Designing a minibinder for a bacterial AMMECR1 domain protein

The starting design is a 64-residue minibinder that meets its target, a bacterial AMMECR1 domain-containing protein, with four strands and a late loop.

Target: MNLTDEEKIELLRIARRSITSVVNGGELPEVMPSTENLKTPCGAFVTITINDNLRGCIGYVEAVKPLAETVNEVAAKAALEDPRFPPVEPYEVENLEIEISVLSPLRPVKSVDEIKIGEHGIMIKKGWRRGLLLPQVAIEHNLTRDEFLEHTCLKAGLPPDCWKSEGTEIYIFSAIIFKESDFKQKMSEKL

Starting design: MKVLSIEQKVVFDIDEEGYEILKQYSKVIFEDKNGKKYVYYNFFYSKPDKNPFILFDPYGFKEL

Co-folded model of the target and the binder:
Amino acid sequence: MNLTDEEKIELLRIARRSITSVVNGGELPEVMPSTENLKTPCGAFVTITINDNLRGCIGYVEAVKPLAETVNEVAAKAALEDPRFPPVEPYEVENLEIEISVLSPLRPVKSVDEIKIGEHGIMIKKGWRRGLLLPQVAIEHNLTRDEFLEHTCLKAGLPPDCWKSEGTEIYIFSAIIFKESDFKQKMSEKL
Amino acid sequence: MKVLSIEQKVVFDIDEEGYEILKQYSKVIFEDKNGKKYVYYNFFYSKPDKNPFILFDPYGFKEL
Repeated sequence: MNLTDEEKIELLRIARRSITSVVNGGELPEVMPSTENLKTPCGAFVTITINDNLRGCIGYVEAVKPLAETVNEVAAKAALEDPRFPPVEPYEVENLEIEISVLSPLRPVKSVDEIKIGEHGIMIKKGWRRGLLLPQVAIEHNLTRDEFLEHTCLKAGLPPDCWKSEGTEIYIFSAIIFKESDFKQKMSEKL
Repeated sequence: MKVLSIEQKVVFDIDEEGYEILKQYSKVIFEDKNGKKYVYYNFFYSKPDKNPFILFDPYGFKEL
């Protein structure tokens, strides 16, 4: 799926409205997506930071809801329901930066040779254990393909060599990642 | 790389609609070849009896 800048801006505005409403004690807003892309089922993550420090990150991996609805819901959950952090307070809202990651459908691989570092993220699944790493993690840490697989096993709470084991499923995906600061001038208009 | 610890917690809960929700948490501490230590945190929620969804942090490790 390819998103236009206007579609990315709309998703960011949905996320900010959602967070602002629920943090101030309101209801989750209704979303009225303007394009077919925004109505298409997609996995997505909303990440919030304050001064470049993680403040919350929640998302759906699987494409079970329209993209705009997913972003609306997970933005609220990132602000209120991330178990690593207390709920976001009203005074914090203006200091948040919002980032959205939109995932392509997860695709199982038969061979790890299909994995392209810098293009693909990985999800590893074994039994009830799952771990997922975004494509940029491998680039940021200069990981080889095998190291990226090992790290994704660790993310899942599995031994690092578990990607070689029978019963381990390996999925790949791509991600479109954008944040409010990518569109500073447009985001400040008509708030 | 050397894994120093793997901690996992599983909680079964009931959502507001009465469906089972599985909550999984993990913390993995590992060290690189130079002895520098790092941590992965992971959590996700799923509903085995419905279209499951996964909520988790997809970002990489952090220094200890």

The binder's first three strands lie mainly against target Trp128 to Arg130 and the region from His151 to Pro160. Its fourth strand runs beside target Ile58 to Val61, and the following loop reaches Phe45, Thr47 and Leu134. All structures and binding changes here are computed, with nothing measured at the bench. Each trial mutates the best binder so far, called the reference.

Trial 1. Problem: What does Phe30Trp do in strand 2? Solution: Predicted affinity is essentially unchanged. The larger ring rests on target His151 and Leu154 just as phenylalanine does, finding no new partner.

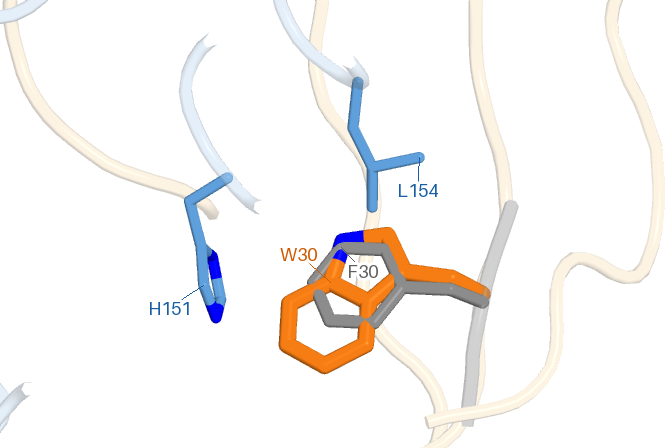
Phe30Trp beside target His151 and Leu154, with the old side chain gray, the new one orange and target residues blue. Each close-up shows one of several predicted models, with close polar atoms joined by dashes; the description keeps to bonds found in a majority of the models.

Trial 2. Problem: How do Phe30Ser, Phe44Met, Phe53Met and Phe56Gln fare together? Solution: They are expected to reduce affinity sharply. No reliable binding arrangement emerges. The original rings cover target Leu154, Arg130, Tyr60 and Phe45, among others, so lost aromatic packing is a plausible cause, though no single mutation can be blamed.

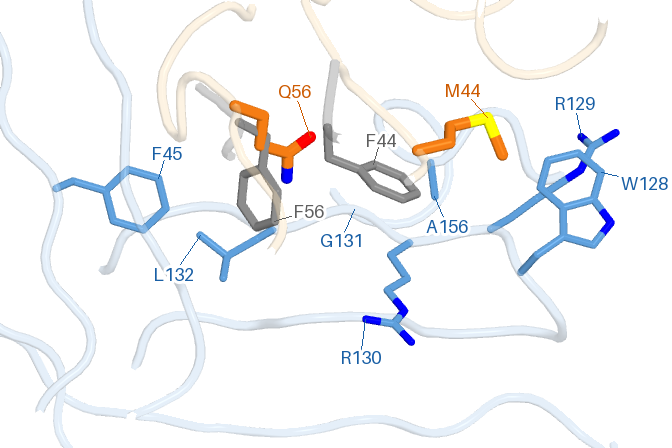
Phe56Gln and Phe44Met with target Phe45, Arg129, Arg130 and Leu132.

Trial 3. Problem: What follows from Gln8Glu, Ser26Trp, Val28Met and Tyr40Trp? Solution: The variant badly underperforms in silico, and its placement is too uncertain to read contacts from. In the reference, binder Tyr40 hydrogen-bonds to target His151 and shares Leu154 with binder Val28. Added bulk may crowd this patch.

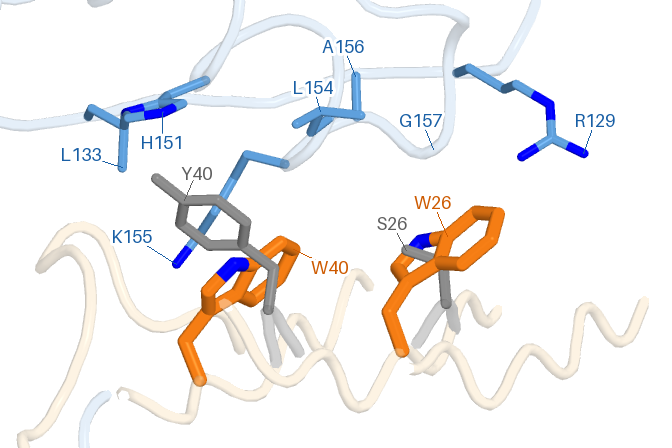
Tyr40Trp and Ser26Trp with target Leu133, His151, Leu154 and Lys155.

Trial 4. Problem: And Tyr40Glu, Phe43Leu, Phe53Ala and Phe56Leu, across strands 3 and 4? Solution: The set is expected to reduce affinity. Binder Glu40 forms a salt bridge with target Lys155 but gives up Leu133, His151 and Leu154. Binder Leu43 retains only target Pro83, while Ala53 and Leu56 hardly reach the target. The new charge pair apparently cannot repay so much lost packing.

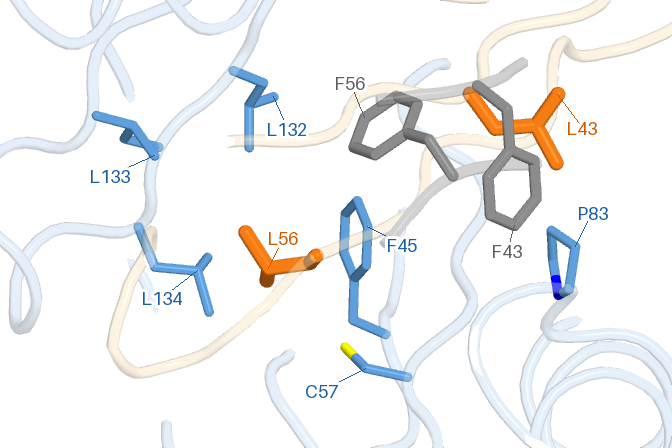
Phe56Leu and Phe43Leu near target Phe45, Pro83 and Leu132, with the old binder superimposed on the new pose.

Trial 5. Problem: What comes of Phe56Trp with Tyr59Trp? Solution: The pair performs about level with the reference in silico. Binder Trp56 extends to target Met123 and Arg130 and bonds to Gly59 through the backbone. Binder Trp59 keeps its hydrogen bond to target Thr47 but loses Glu99 and Leu134. Gains and losses may cancel.

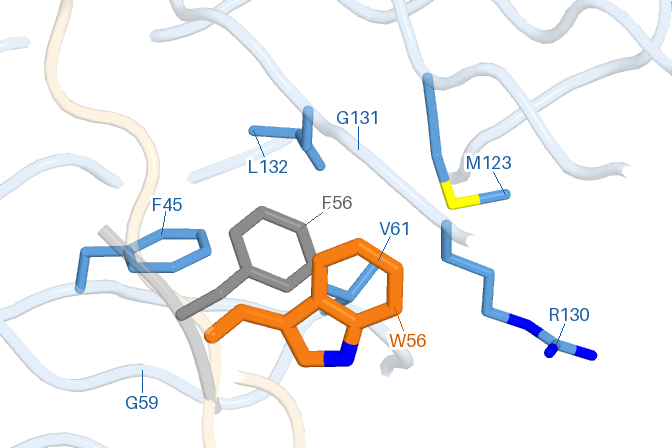
Phe56Trp among target Phe45, Gly59, Val61, Met123, Arg130 and Leu132.

Trial 6. Problem: How does Phe44Ile in strand 3 compare? Solution: Little change in affinity is expected. Isoleucine still leans on target Arg130 while releasing Arg129, suggesting that a branched hydrophobic side chain suffices here.

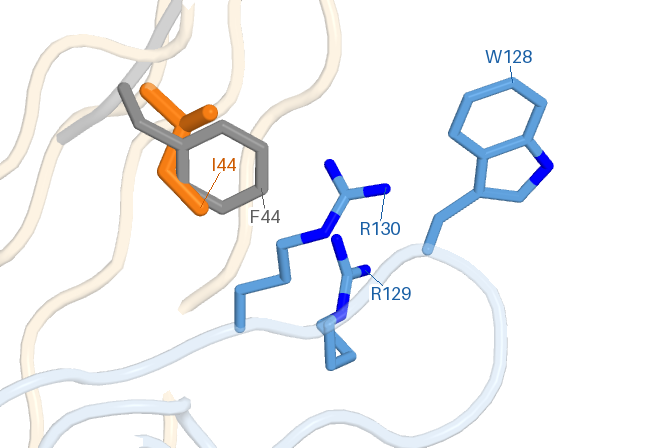
Phe44Ile beside target Trp128, Arg129 and Arg130.

Trial 7. Problem: What about Ile54Met, Phe56Leu, Pro58Ala and Lys62Asp? Solution: Predicted affinity stays about the same. Binder Leu56 preserves the packing on target Phe45, Val61 and Leu132, unlike in trial 4, so its fit seems to depend on accompanying mutations. Binder Ala58 still touches target Phe45 and Leu134 but loses the backbone bond to the latter. Binder Met54 moves from target Val61 to Glu62, and position 62 of the binder has no stable partner either way.

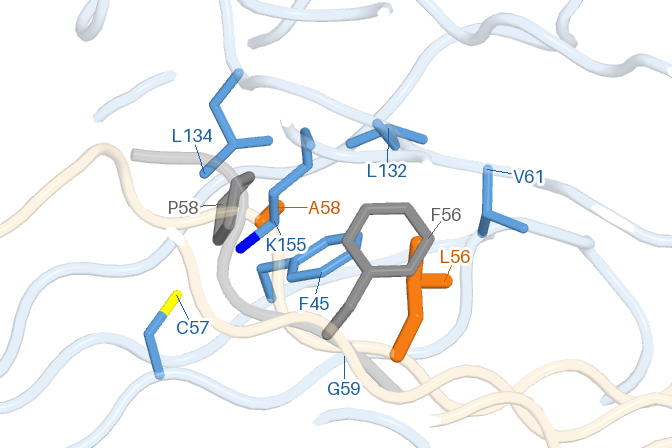
Phe56Leu and Pro58Ala with target Phe45, Val61, Leu132 and Leu134.

Trial 8. Problem: Where do Gln8Arg, Leu22Phe, Tyr40Asp and Tyr41Gln lead? Solution: This combination underperforms in silico. Binder Asp40 trades tyrosine's broad packing for a salt bridge to target Lys155, and Gln41 loses a backbone hydrogen bond to that lysine. Binder Arg8 puts positive charge beside target Arg129. These changes probably outweigh the new contact of binder Phe22 with target Trp128.

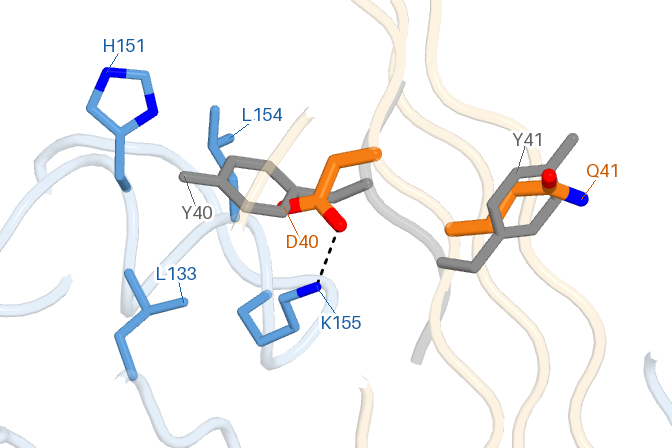
Tyr40Asp and Tyr41Gln with target Leu133, His151, Leu154 and Lys155.

Trial 9. Problem: What is the effect of Phe43Tyr, Phe53Trp, Gly60Arg and Phe61Glu? Solution: Together they are expected to reduce affinity. Binder Tyr43 loses the patch around target Pro83, and Glu61 hydrogen-bonds to target His141 but leaves His151. Binder Trp53 relocates from target Tyr60 to Glu62, Met123 and Tyr171, while Arg60 forms salt bridges with target Glu99 and Glu140. The fresh contacts may come at the price of a disturbed fit.

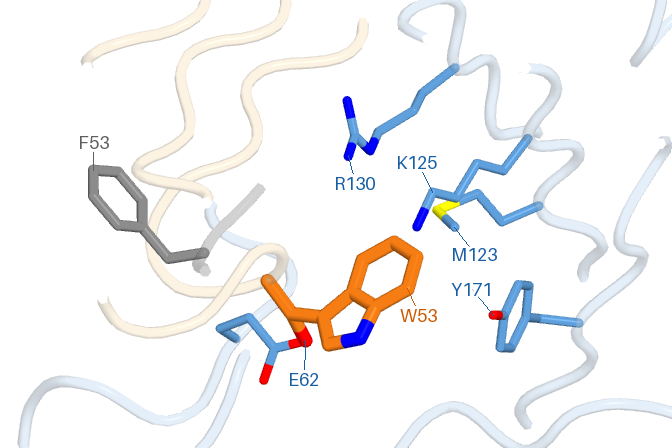
Phe53Trp near target Glu62, Met123 and Tyr171, with the old binder superimposed on the new pose.

Trial 10. Problem: How does the late loop take Tyr59Phe and Phe61Pro? Solution: The pair outperforms the reference in silico and replaces it. Binder Phe59 keeps its packing on target Thr47, Cys57 and Leu134 without tyrosine's hydrogen bonds, and Pro61 keeps His141 but not His151. These losses do not explain the gain. Proline may stiffen the loop, but neither mutation is tested alone.

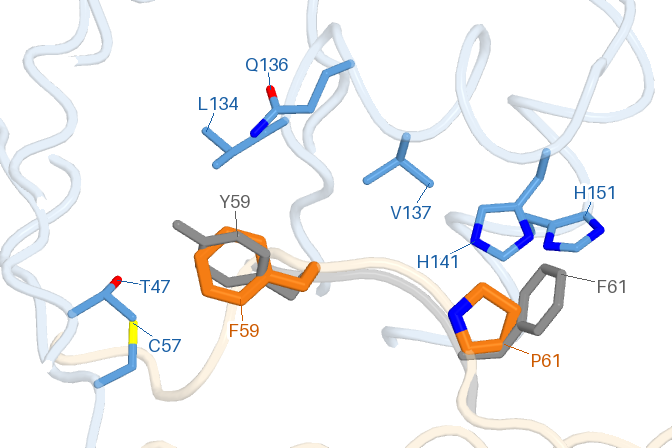
Tyr59Phe and Phe61Pro with target Thr47, Cys57, Leu134, His141 and His151.

Trial 11. Problem: What happens with Gln8Glu, Pro52Glu, Phe53Tyr and Phe56Tyr? Solution: They are expected to enhance affinity, and all are carried forward. Strand 4 has already shifted in the reference, where binder Leu55 occupies the site at target Phe45 and Phe56 makes only glancing contact. Binder Tyr56 now packs on target Ile58, Asp82 and Pro83, and Tyr53 touches Glu62 and bonds to the Val61 backbone. Binder Glu8 turns a hydrogen bond with target Arg129 into a salt bridge, while Glu52 only grazes Tyr60. The credit belongs to the set.

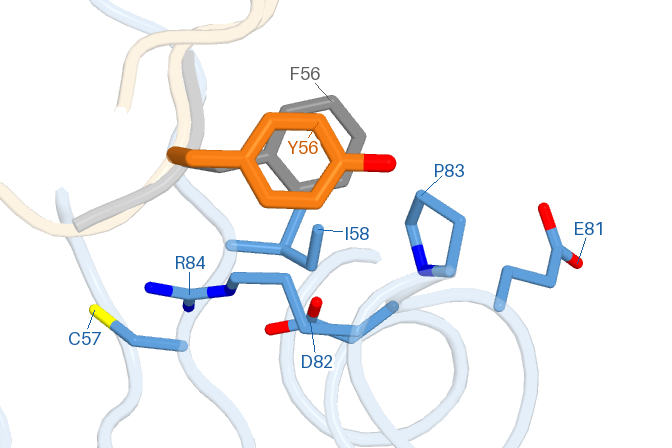
Phe56Tyr beside target Ile58, Asp82, Pro83 and Arg84.

Trial 12. Problem: What does Leu55Tyr do in strand 4? Solution: It outperforms in silico, giving a new reference. Tyrosine keeps leucine's packing on target Phe45 and Val61 and the backbone bond to Gly59. It leaves Leu132, reaches Arg130 and hydrogen-bonds to Glu62. A ring with a polar tip seems to suit this greasy site with charged edges. Binder Glu52 also gains a salt bridge to target Lys77.

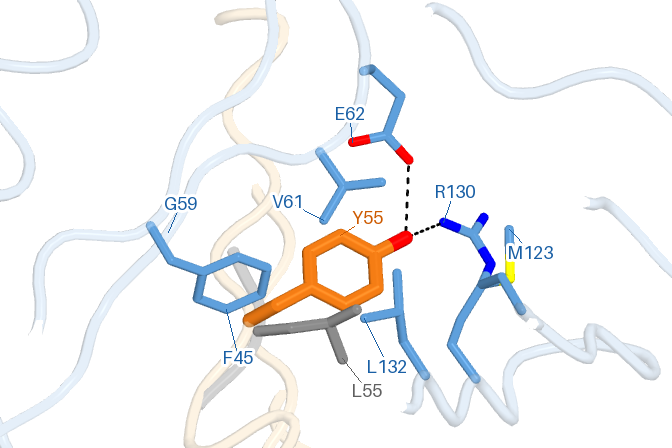
Leu55Tyr among target Phe45, Gly59, Val61, Glu62 and Arg130.

Trial 13. Problem: How does Pro61Ile fare in the loop? Solution: A reduction in affinity is expected. Both residues rest on target His141, and neighboring binder residues even gain contacts, so packing offers no explanation. Proline's backbone constraint may be what matters.

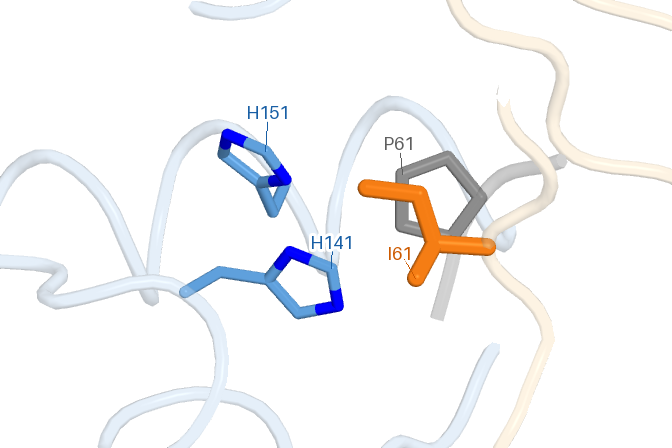
Pro61Ile with target His141 and His151.

Trial 14. Problem: And Pro58Asp, in the same loop? Solution: It underperforms in silico by a wide margin. Proline nestles against target Phe45, Cys57 and Leu134, whereas aspartate abandons them and merely brushes Lys155. The bonds from binder Glu52 to target Lys77 and from Tyr55 to Glu62 also vanish. Since alanine is tolerated within trial 7, charge in a nonpolar site is the likelier problem.

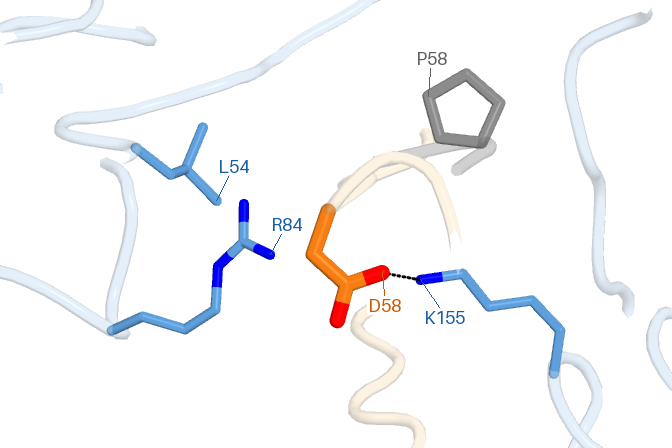
Pro58Asp near target Leu54, Arg84 and Lys155, with the old binder superimposed on the new pose.

Trial 15. Problem: What does Ser26Val bring to strand 2? Solution: Predicted affinity holds roughly steady, so the reference stands. Valine packs on target Gly157, which serine only skims, but binder Tyr40 loses target Leu154, possibly offsetting the gain.

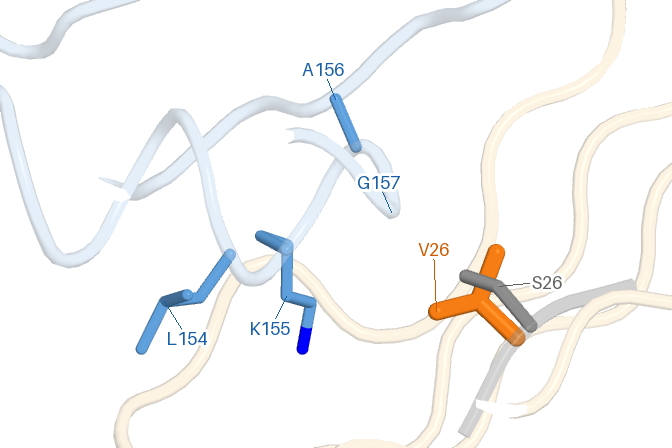
Ser26Val beside target Leu154, Lys155, Ala156 and Gly157.

The best design is that of trial 12, carrying Gln8Glu, Pro52Glu, Phe53Tyr, Leu55Tyr, Phe56Tyr, Tyr59Phe and Phe61Pro. It far outperforms the start in silico, with a confidently modelled interface.

Final design: MKVLSIEEKVVFDIDEEGYEILKQYSKVIFEDKNGKKYVYYNFFYSKPDKNEYIYYDPFGPKEL

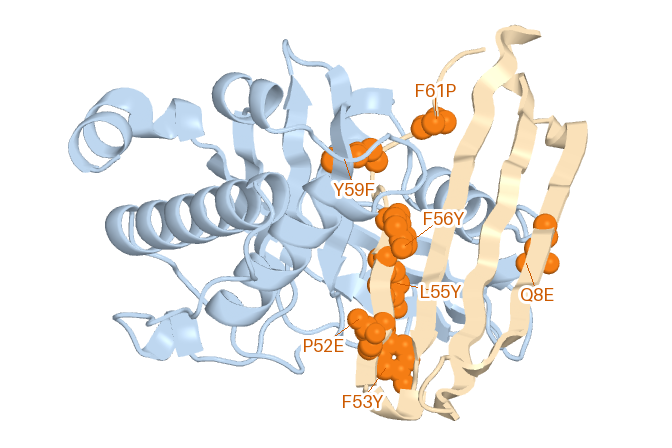
The final complex, with the target pale blue, the binder pale orange and side chains that differ from the start as orange spheres.

What, then, does this target want? The predictions favor tyrosine at binder position 55, between target Phe45 and Glu62, followed by a loop with a compact nonpolar residue at 58 and proline at 61. With less certainty, because the mutations come in groups, they favor tyrosines at 53 and 56, phenylalanine at 59, and glutamates at 8 and 52 facing target Arg129 and Lys77. They also support keeping binder Tyr40 against target His151 and Leu154, and Phe43 against Pro83. Positions 26, 30 and 44 allow some latitude. They disfavor aspartate at 58, isoleucine at 61, and combinations that exchange Tyr40 for an acid or strip several aromatic rings at once.